The target is a MaoC-like domain-containing protein from Alphaproteobacteria.

Target sequence: MKLTFEDFKPGHFGTFGPHHVSRDDIIAFASEFDPQPMHLDEEAARRTILKGLSGSGWHMCSLLMRICWDGFIHNIASAGSPGVDEVRWVSPLRPGDDLTISVDVVSTRESKSRSDVGFVYIKNDMRNASGQTLMLATLPLMVLRRAAAGAK

Starting minibinder sequence: SDEVKDPAVKAAADAIARRRLKREVPGAEVLKLDFFYRPSDDPGAVVVVVAVRYEDGGRILATSYRIKLR

Nothing here is measured in a laboratory: structures and outcomes alike are computed predictions.

## Candidate 1

Valine in place of the binder's Ala51, with threonine in place of Ser64, is expected to weaken binding greatly. In the starting design, Ala51 on the second strand rests against target Gly71. Ser64 on the third strand pairs its backbone with target Thr15, lies against target Phe16 and hydrogen bonds to the backbone of target Gly17. The variant has no reliable placement on the target. Branched side chains may fit poorly so near the target's main chain, though either substitution could be responsible. The starting design remains the running best.

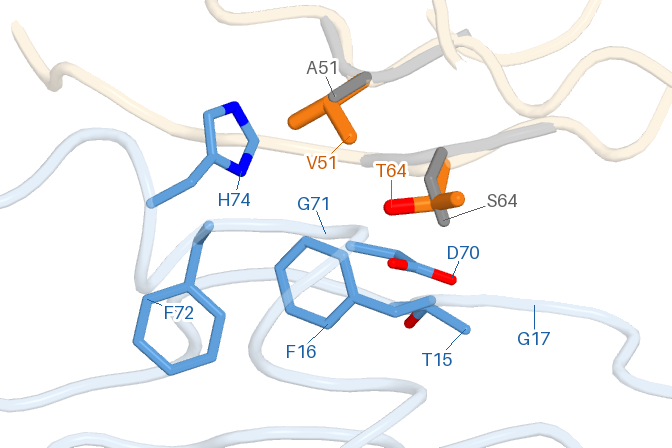
Threonine in place of Ser64 and valine in place of Ala51, overlaid on the earlier pose, with old side chains gray, new ones orange, and target residues including Phe16 and Gly71 blue. Dashes in these pictures mark polar contacts in a single prediction; the description keeps to bonds found in a majority of the models.

## Candidate 2

Relative to the running best, glutamine in place of Ile60 and leucine in place of Ser64 give a far poorer predicted binder. Ile60 originally touches target Leu3, and the variant finds no convincing binding position. Glutamine makes a hydrophobic contact residue polar, while leucine replaces a small hydroxyl group with nonpolar bulk beside target Phe16 and Gly17. Either could be costly, and neither is kept.

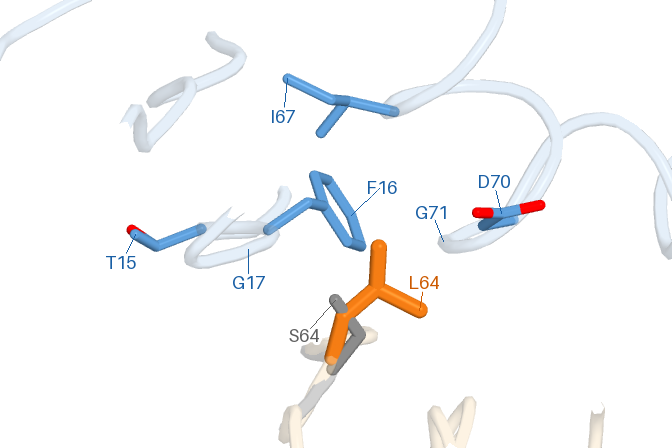
Leucine in place of Ser64, overlaid on the earlier pose near target Thr15, Phe16 and Gly17.

## Candidate 3

When introduced into this binder, glutamate in place of Ser64, arginine in place of Tyr65 and leucine in place of Arg66 severely impair predicted binding. The original stretch follows the target from Thr15 to Pro18, with binder Tyr65 grazing target Gly17 and binder Arg66 lying on target Pro18. With all three positions rewritten, the complex cannot be modelled with confidence. The strand pairing may be disturbed, but the cause is not isolated, and the set is discarded.

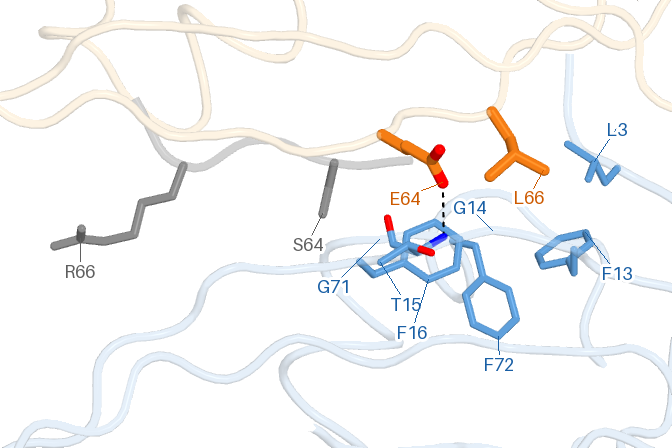
Glutamate in place of Ser64 and leucine in place of binder Arg66, with target residues including Phe13, Thr15 and Phe16.

## Candidate 4

The variant with glutamine in place of Leu61 and valine in place of Thr63 is predicted to engage the target more strongly than the running best does. Gln61 retains leucine's contact with target Phe13 and adds a hydrogen bond to the backbone of target His12. Val63 gives up threonine's hydrogen bond to the backbone of target Thr15 and only brushes that residue and target Phe16. The gain may reflect the new bond, valine's preference for strands, or both. This candidate becomes the running best.

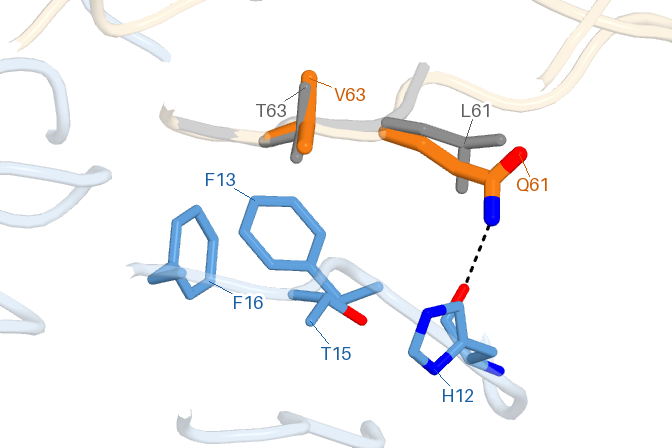
Glutamine in place of Leu61 and valine in place of Thr63, with target His12, Phe13, Thr15 and Phe16.

## Candidate 5

With lysine in place of Arg53 and glutamate in place of Ile60, the binder's computed affinity moves sharply downward. In the running best, Arg53 hydrogen bonds to the backbone of target Met1 and touches target Leu3, while Ile60 contacts target Leu3 and Asp7. No dependable arrangement emerges for the variant. Glutamate could both weaken hydrophobic packing and repel target Asp7, although lysine may contribute too. Both substitutions are dropped.

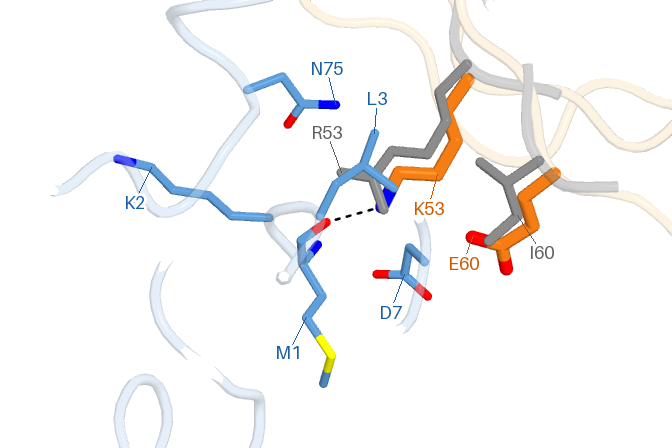
Lysine in place of Arg53 and glutamate in place of Ile60, with target residues including Met1, Leu3 and Asp7.

## Candidate 6

The expectation is that leucine in place of the binder's Phe36 and glutamate in place of Ala51 greatly weaken binding. Phe36 originally lies against target His74 and Ala51 against target Gly71, whereas the variant's position is uncertain. Leucine lacks a flat ring to offer the histidine, and glutamate may be too large for the space by the glycine. The running best is unchanged.

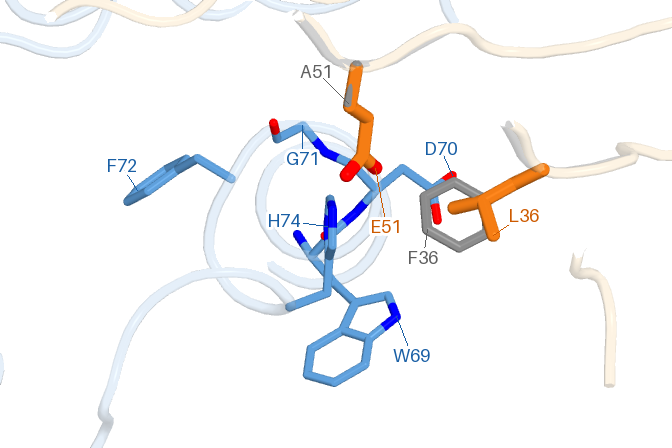
Glutamate in place of Ala51 and leucine in place of Phe36, overlaid on the earlier pose near target Asp70, Gly71 and His74.

## Candidate 7

Compared with the running best, serine in place of Asp34 and histidine in place of Arg38 make a much poorer binder in the predictions. Asp34 touches and hydrogen bonds to target His74, and Arg38 forms a salt bridge with target Asp70 despite the like charge of target Arg66 nearby. The variant cannot be placed reliably. Serine may be too short to keep the hydrogen bond, and histidine, being mostly neutral, is unlikely to keep the salt bridge. Neither is retained.

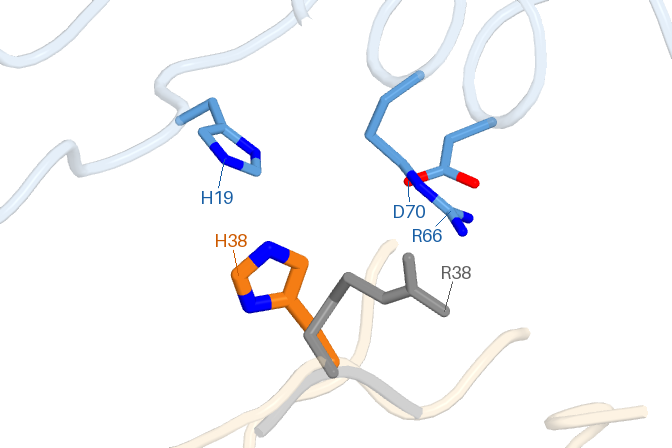
Histidine in place of Arg38, overlaid on the earlier pose near target His19, Arg66 and Asp70.

## Candidate 8

Introduced together into the binder, isoleucine in place of Arg20, aspartate in place of Gly27 and leucine in place of Arg53 improve predicted binding. Positions 20 and 27 make no lasting target contact before or after. Leu53 loses arginine's hydrogen bond to target Met1 but sits against both Leu3 and Asn75 of the target. Nearby, binder Leu31 now contacts target Met1, and binder Lys32 and Asp34 gain hydrogen bonds to target Asn75. A compact hydrophobic residue at 53 plausibly lets the first strand settle closer, though the other substitutions may also help. All three enter the new running best.

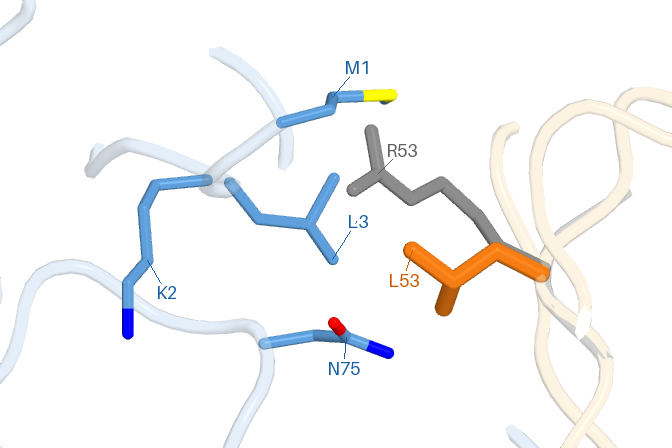
Leucine in place of Arg53, with target Met1, Lys2, Leu3 and Asn75.

## Candidate 9

The variant with glycine in place of Ala45, serine in place of Ala51 and isoleucine in place of Leu53 is modelled to engage the target about as strongly as the running best. Position 45 stays out of steady contact. Ser51 trades packing against target Gly71 for a hydrogen bond to its backbone, and Ile53 keeps the contacts with target Leu3 and Asn75. These conservative changes appear tolerated but are not carried forward.

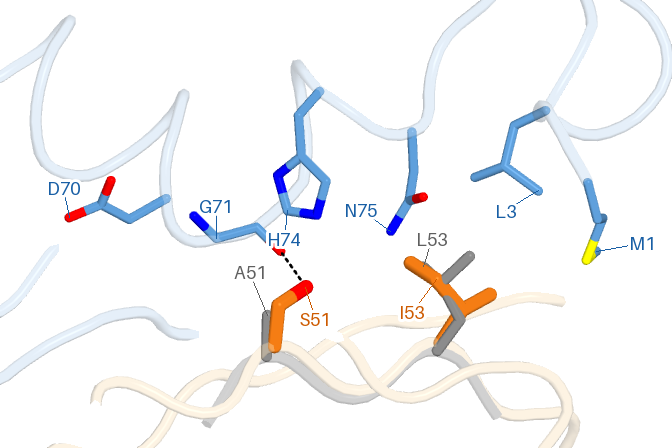
Serine in place of Ala51 and isoleucine in place of Leu53, with target residues including Leu3, Gly71 and Asn75.

## Candidate 10

With methionine in place of Leu33 and isoleucine in place of Val46, the binder's predicted affinity hardly moves. Neither strand position consistently touches the target in either form, and both remain hydrophobic, which probably explains the indifference. The running best stands.

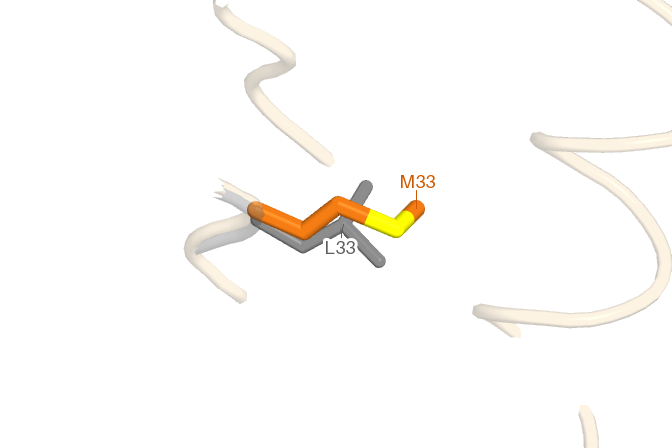
Methionine in place of Leu33, with no target residue near enough to draw.

## Candidate 11

Alanine in place of the binder's Leu31, with proline in place of Arg38, is expected to weaken binding. Ala31 scarcely reaches target Met1, against which leucine rests. Pro38 loses the salt bridge to target Asp70 and the contact with target Arg66, and binder Asp34 no longer packs against target His74. Any relief of repulsion between the two arginines seems insufficient to offset the combined losses. Both substitutions are set aside.

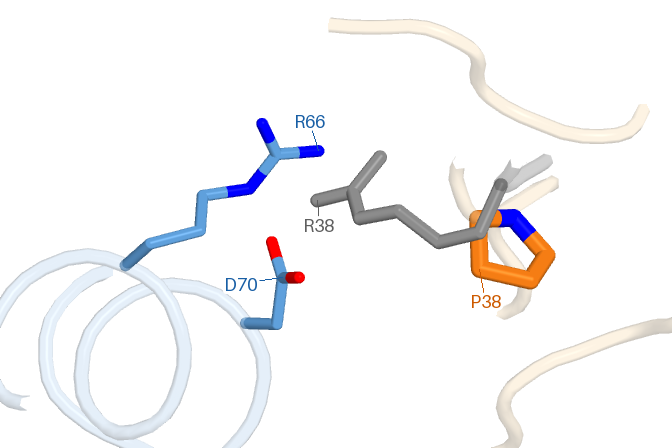
Proline in place of Arg38, with target Arg66 and Asp70.

## Candidate 12

Relative to the running best, glutamine in place of Glu3, glutamate in place of Ala12 and isoleucine in place of Val46 give a roughly equivalent predicted binder. None of these residues, old or new, holds a target contact. Moving a negative charge from the binder's opening loop to its helix appears to matter little, and nothing is adopted.

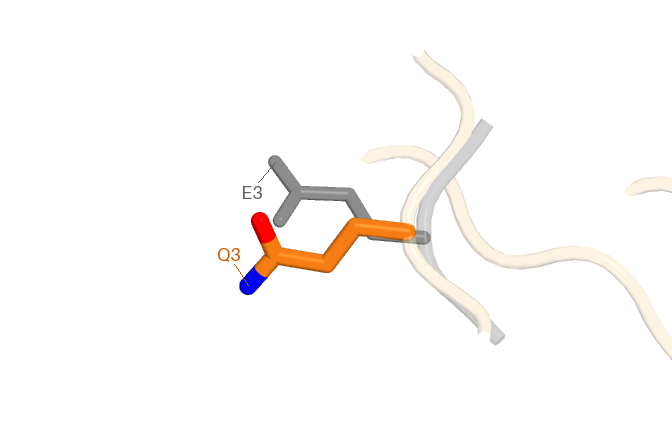
Glutamine in place of Glu3, with no target residue within drawing range.

## Candidate 13

When introduced into this binder, isoleucine in place of Val46 and arginine in place of Lys68 have essentially no effect on computed binding. Each preserves its side chain's character at a position lacking persistent target contact before and after. Neither is kept.

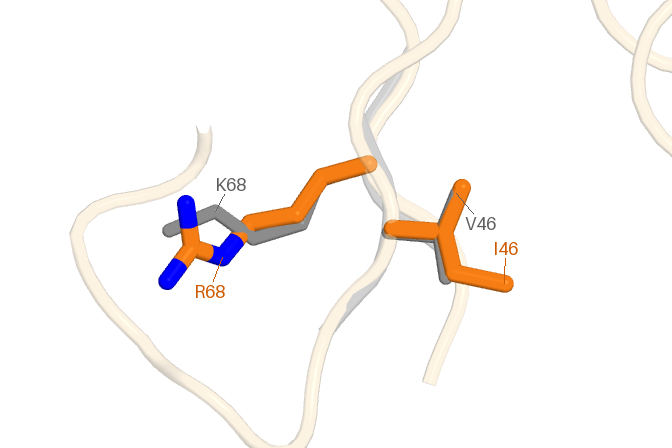
Isoleucine in place of Val46 and arginine in place of Lys68, with no target residue close enough to show.

## Candidate 14

The variant with asparagine in place of Ala51, lysine in place of Arg59 and lysine in place of binder Arg66 is predicted to engage the target far less strongly than the running best. Arg59 hydrogen bonds to the target backbone at Lys9, Pro10 and His12, whereas Lys59 merely skims that region. Lys66 still meets target Pro18, and Asn51 still meets target Gly71 while adding a hydrogen bond to the backbone of target Asp70. Binder Ala62 gains backbone pairing with target Thr15, and binder Ser64 gains packing against target Gly17. Losing arginine's forked set of hydrogen bond donors is the likeliest cause, although it is not tested alone. The candidate is discarded.

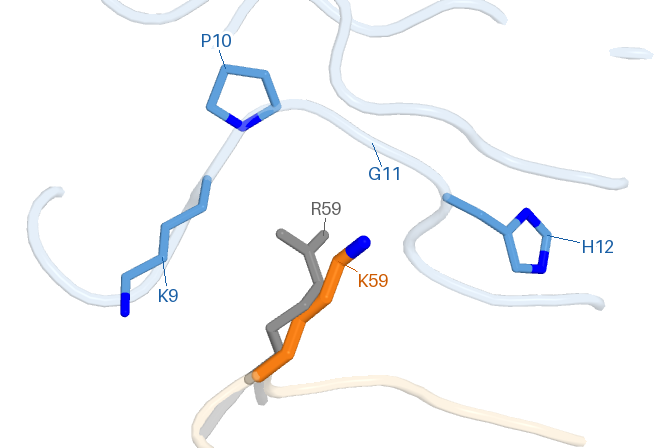
Lysine in place of Arg59, with target Lys9, Pro10, Gly11 and His12.

## Candidate 15

With leucine in place of Phe36, glycine in place of Ala51 and isoleucine in place of Leu53, the binder's modelled affinity falls steeply. Leu36 keeps phenylalanine's contact with target Asp70 but loses target His74, and Gly51 hardly reaches target Gly71. New contacts from binder Lys32, Val49 and Ala62 to target Asn75, Asp70 and Thr15, respectively, do not compensate. Ile53 retains leucine's partners and is tolerated in candidate 9, so suspicion falls on the reduced packing at 36 and 51. The running best is retained.

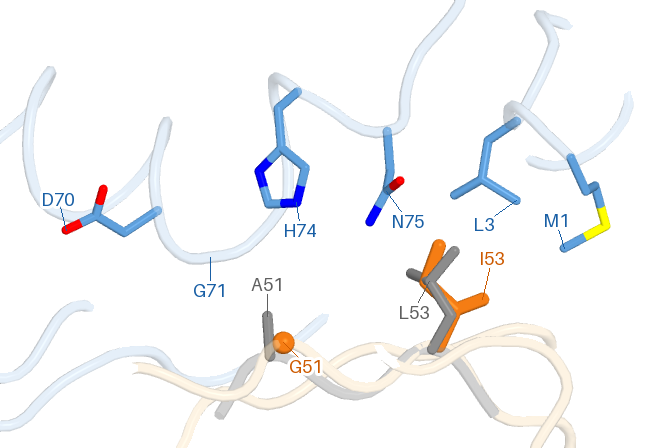
Isoleucine in place of Leu53 and glycine in place of Ala51, with target residues including Leu3, Gly71 and Asn75.

## Candidate 16

Asparagine in place of the binder's Tyr37, with isoleucine in place of Val46, is expected to leave binding about unchanged. Neither position has a stable target contact in either design. Although Tyr37 lies between two interface residues, side chains alternate along a strand, so it probably points away. Neither substitution is carried forward.

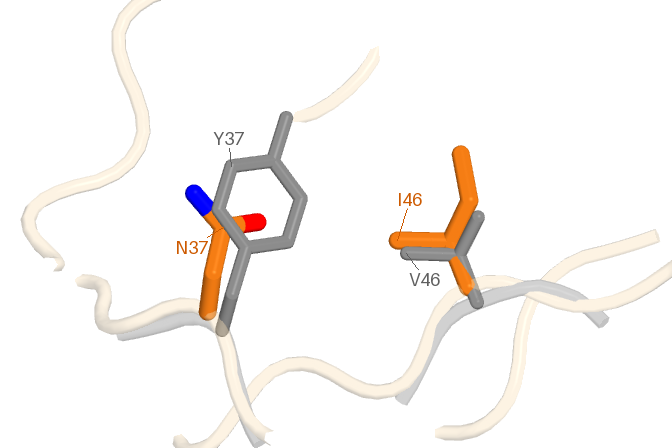
Asparagine in place of Tyr37 and isoleucine in place of Val46, with no target residue near enough to appear.

## Candidate 17

Against the running best, leucine in place of Val9 and glycine in place of Pro43 yield a binder of similar predicted strength. These helix and loop positions have no regular contact with the target before or after, and the added bulk and flexibility seem tolerated. The running best stays as it is.

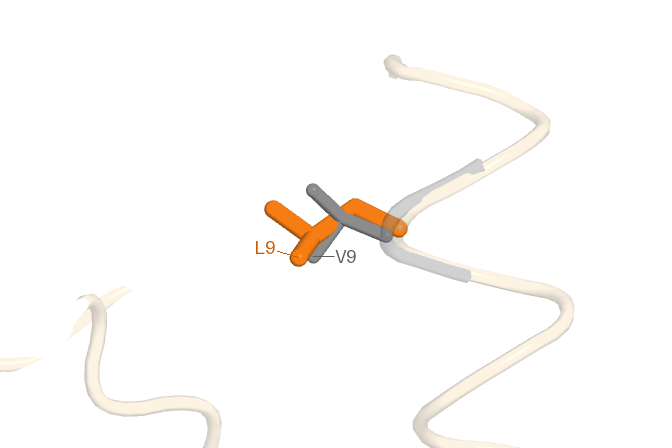
Leucine in place of Val9, with the target too distant to be drawn.

## Candidate 18

When introduced into this binder, tyrosine in place of Lys32, glutamine in place of Arg59 and alanine in place of Ser64 greatly impair predicted binding. The original residues hydrogen bond, respectively, to target Asn75, to the target backbone at Lys9, Pro10 and His12, and to the target backbone at Thr15 and Gly17. No trustworthy binding position is found for the variant. Alanine adds no bulk, so any harm at 64 would more likely come from the missing hydroxyl, but the other substitutions could account for the result. None is kept.

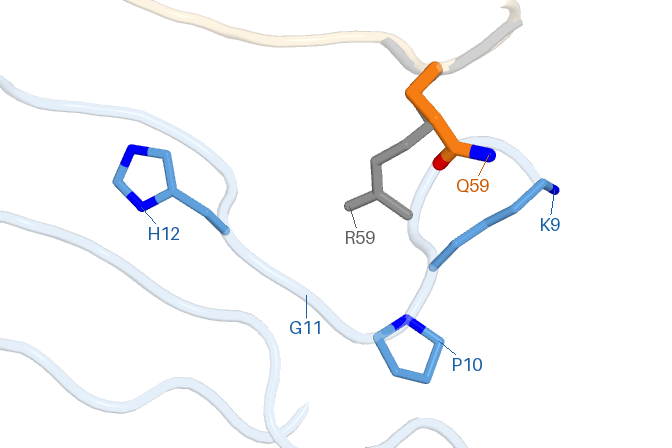
Glutamine in place of Arg59, overlaid on the earlier pose near target Lys9, Pro10, Gly11 and His12.

## The final design

The overall best is candidate 8, which has a confidently modelled interface and is predicted to bind far better than the starting design. It inherits glutamine in place of Leu61 and valine in place of Thr63, and adds isoleucine in place of Arg20, aspartate in place of Gly27 and leucine in place of Arg53.

Final sequence: SDEVKDPAVKAAADAIARRILKREVPDAEVLKLDFFYRPSDDPGAVVVVVAVLYEDGGRIQAVSYRIKLR

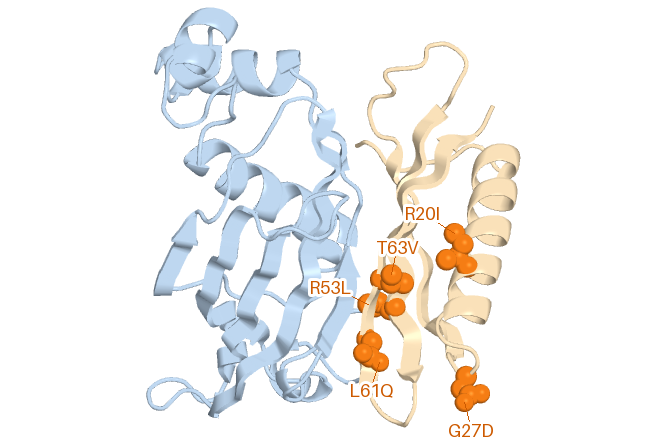
The whole final complex, with the target pale blue, the binder pale orange and side chains that differ from the start as orange spheres.

## What the predictions favor

The predictions favor a binder strand that pairs, through Ala62 and Ser64, with the backbone of target Phe13 and Thr15. Its side chains supply further hydrogen bonds to the target backbone: arginine at 59 to Lys9, Pro10 and His12, glutamine at 61 to His12, and serine at 64 to Gly17. Aliphatic residues suit target Leu3, with isoleucine at binder position 60 and leucine or isoleucine at 53, while binder Leu31 covers target Met1.

Along the target's helical face, the favored binder has alanine or serine at 51 against target Gly71, phenylalanine at 36 against target His74, and arginine at 38 paired with target Asp70. Binder Lys32 and Asp34 hydrogen bond to target Asn75, and Asp34 also to target His74.

Because every candidate combines substitutions, these individual preferences are inferences. The predictions disfavor designs that replace binder Ser64, Arg59, Phe36 or Arg38, make position 60 polar, or put glycine, valine, asparagine or glutamate at 51. Substitutions confined to positions outside the interface bring no clear predicted gain.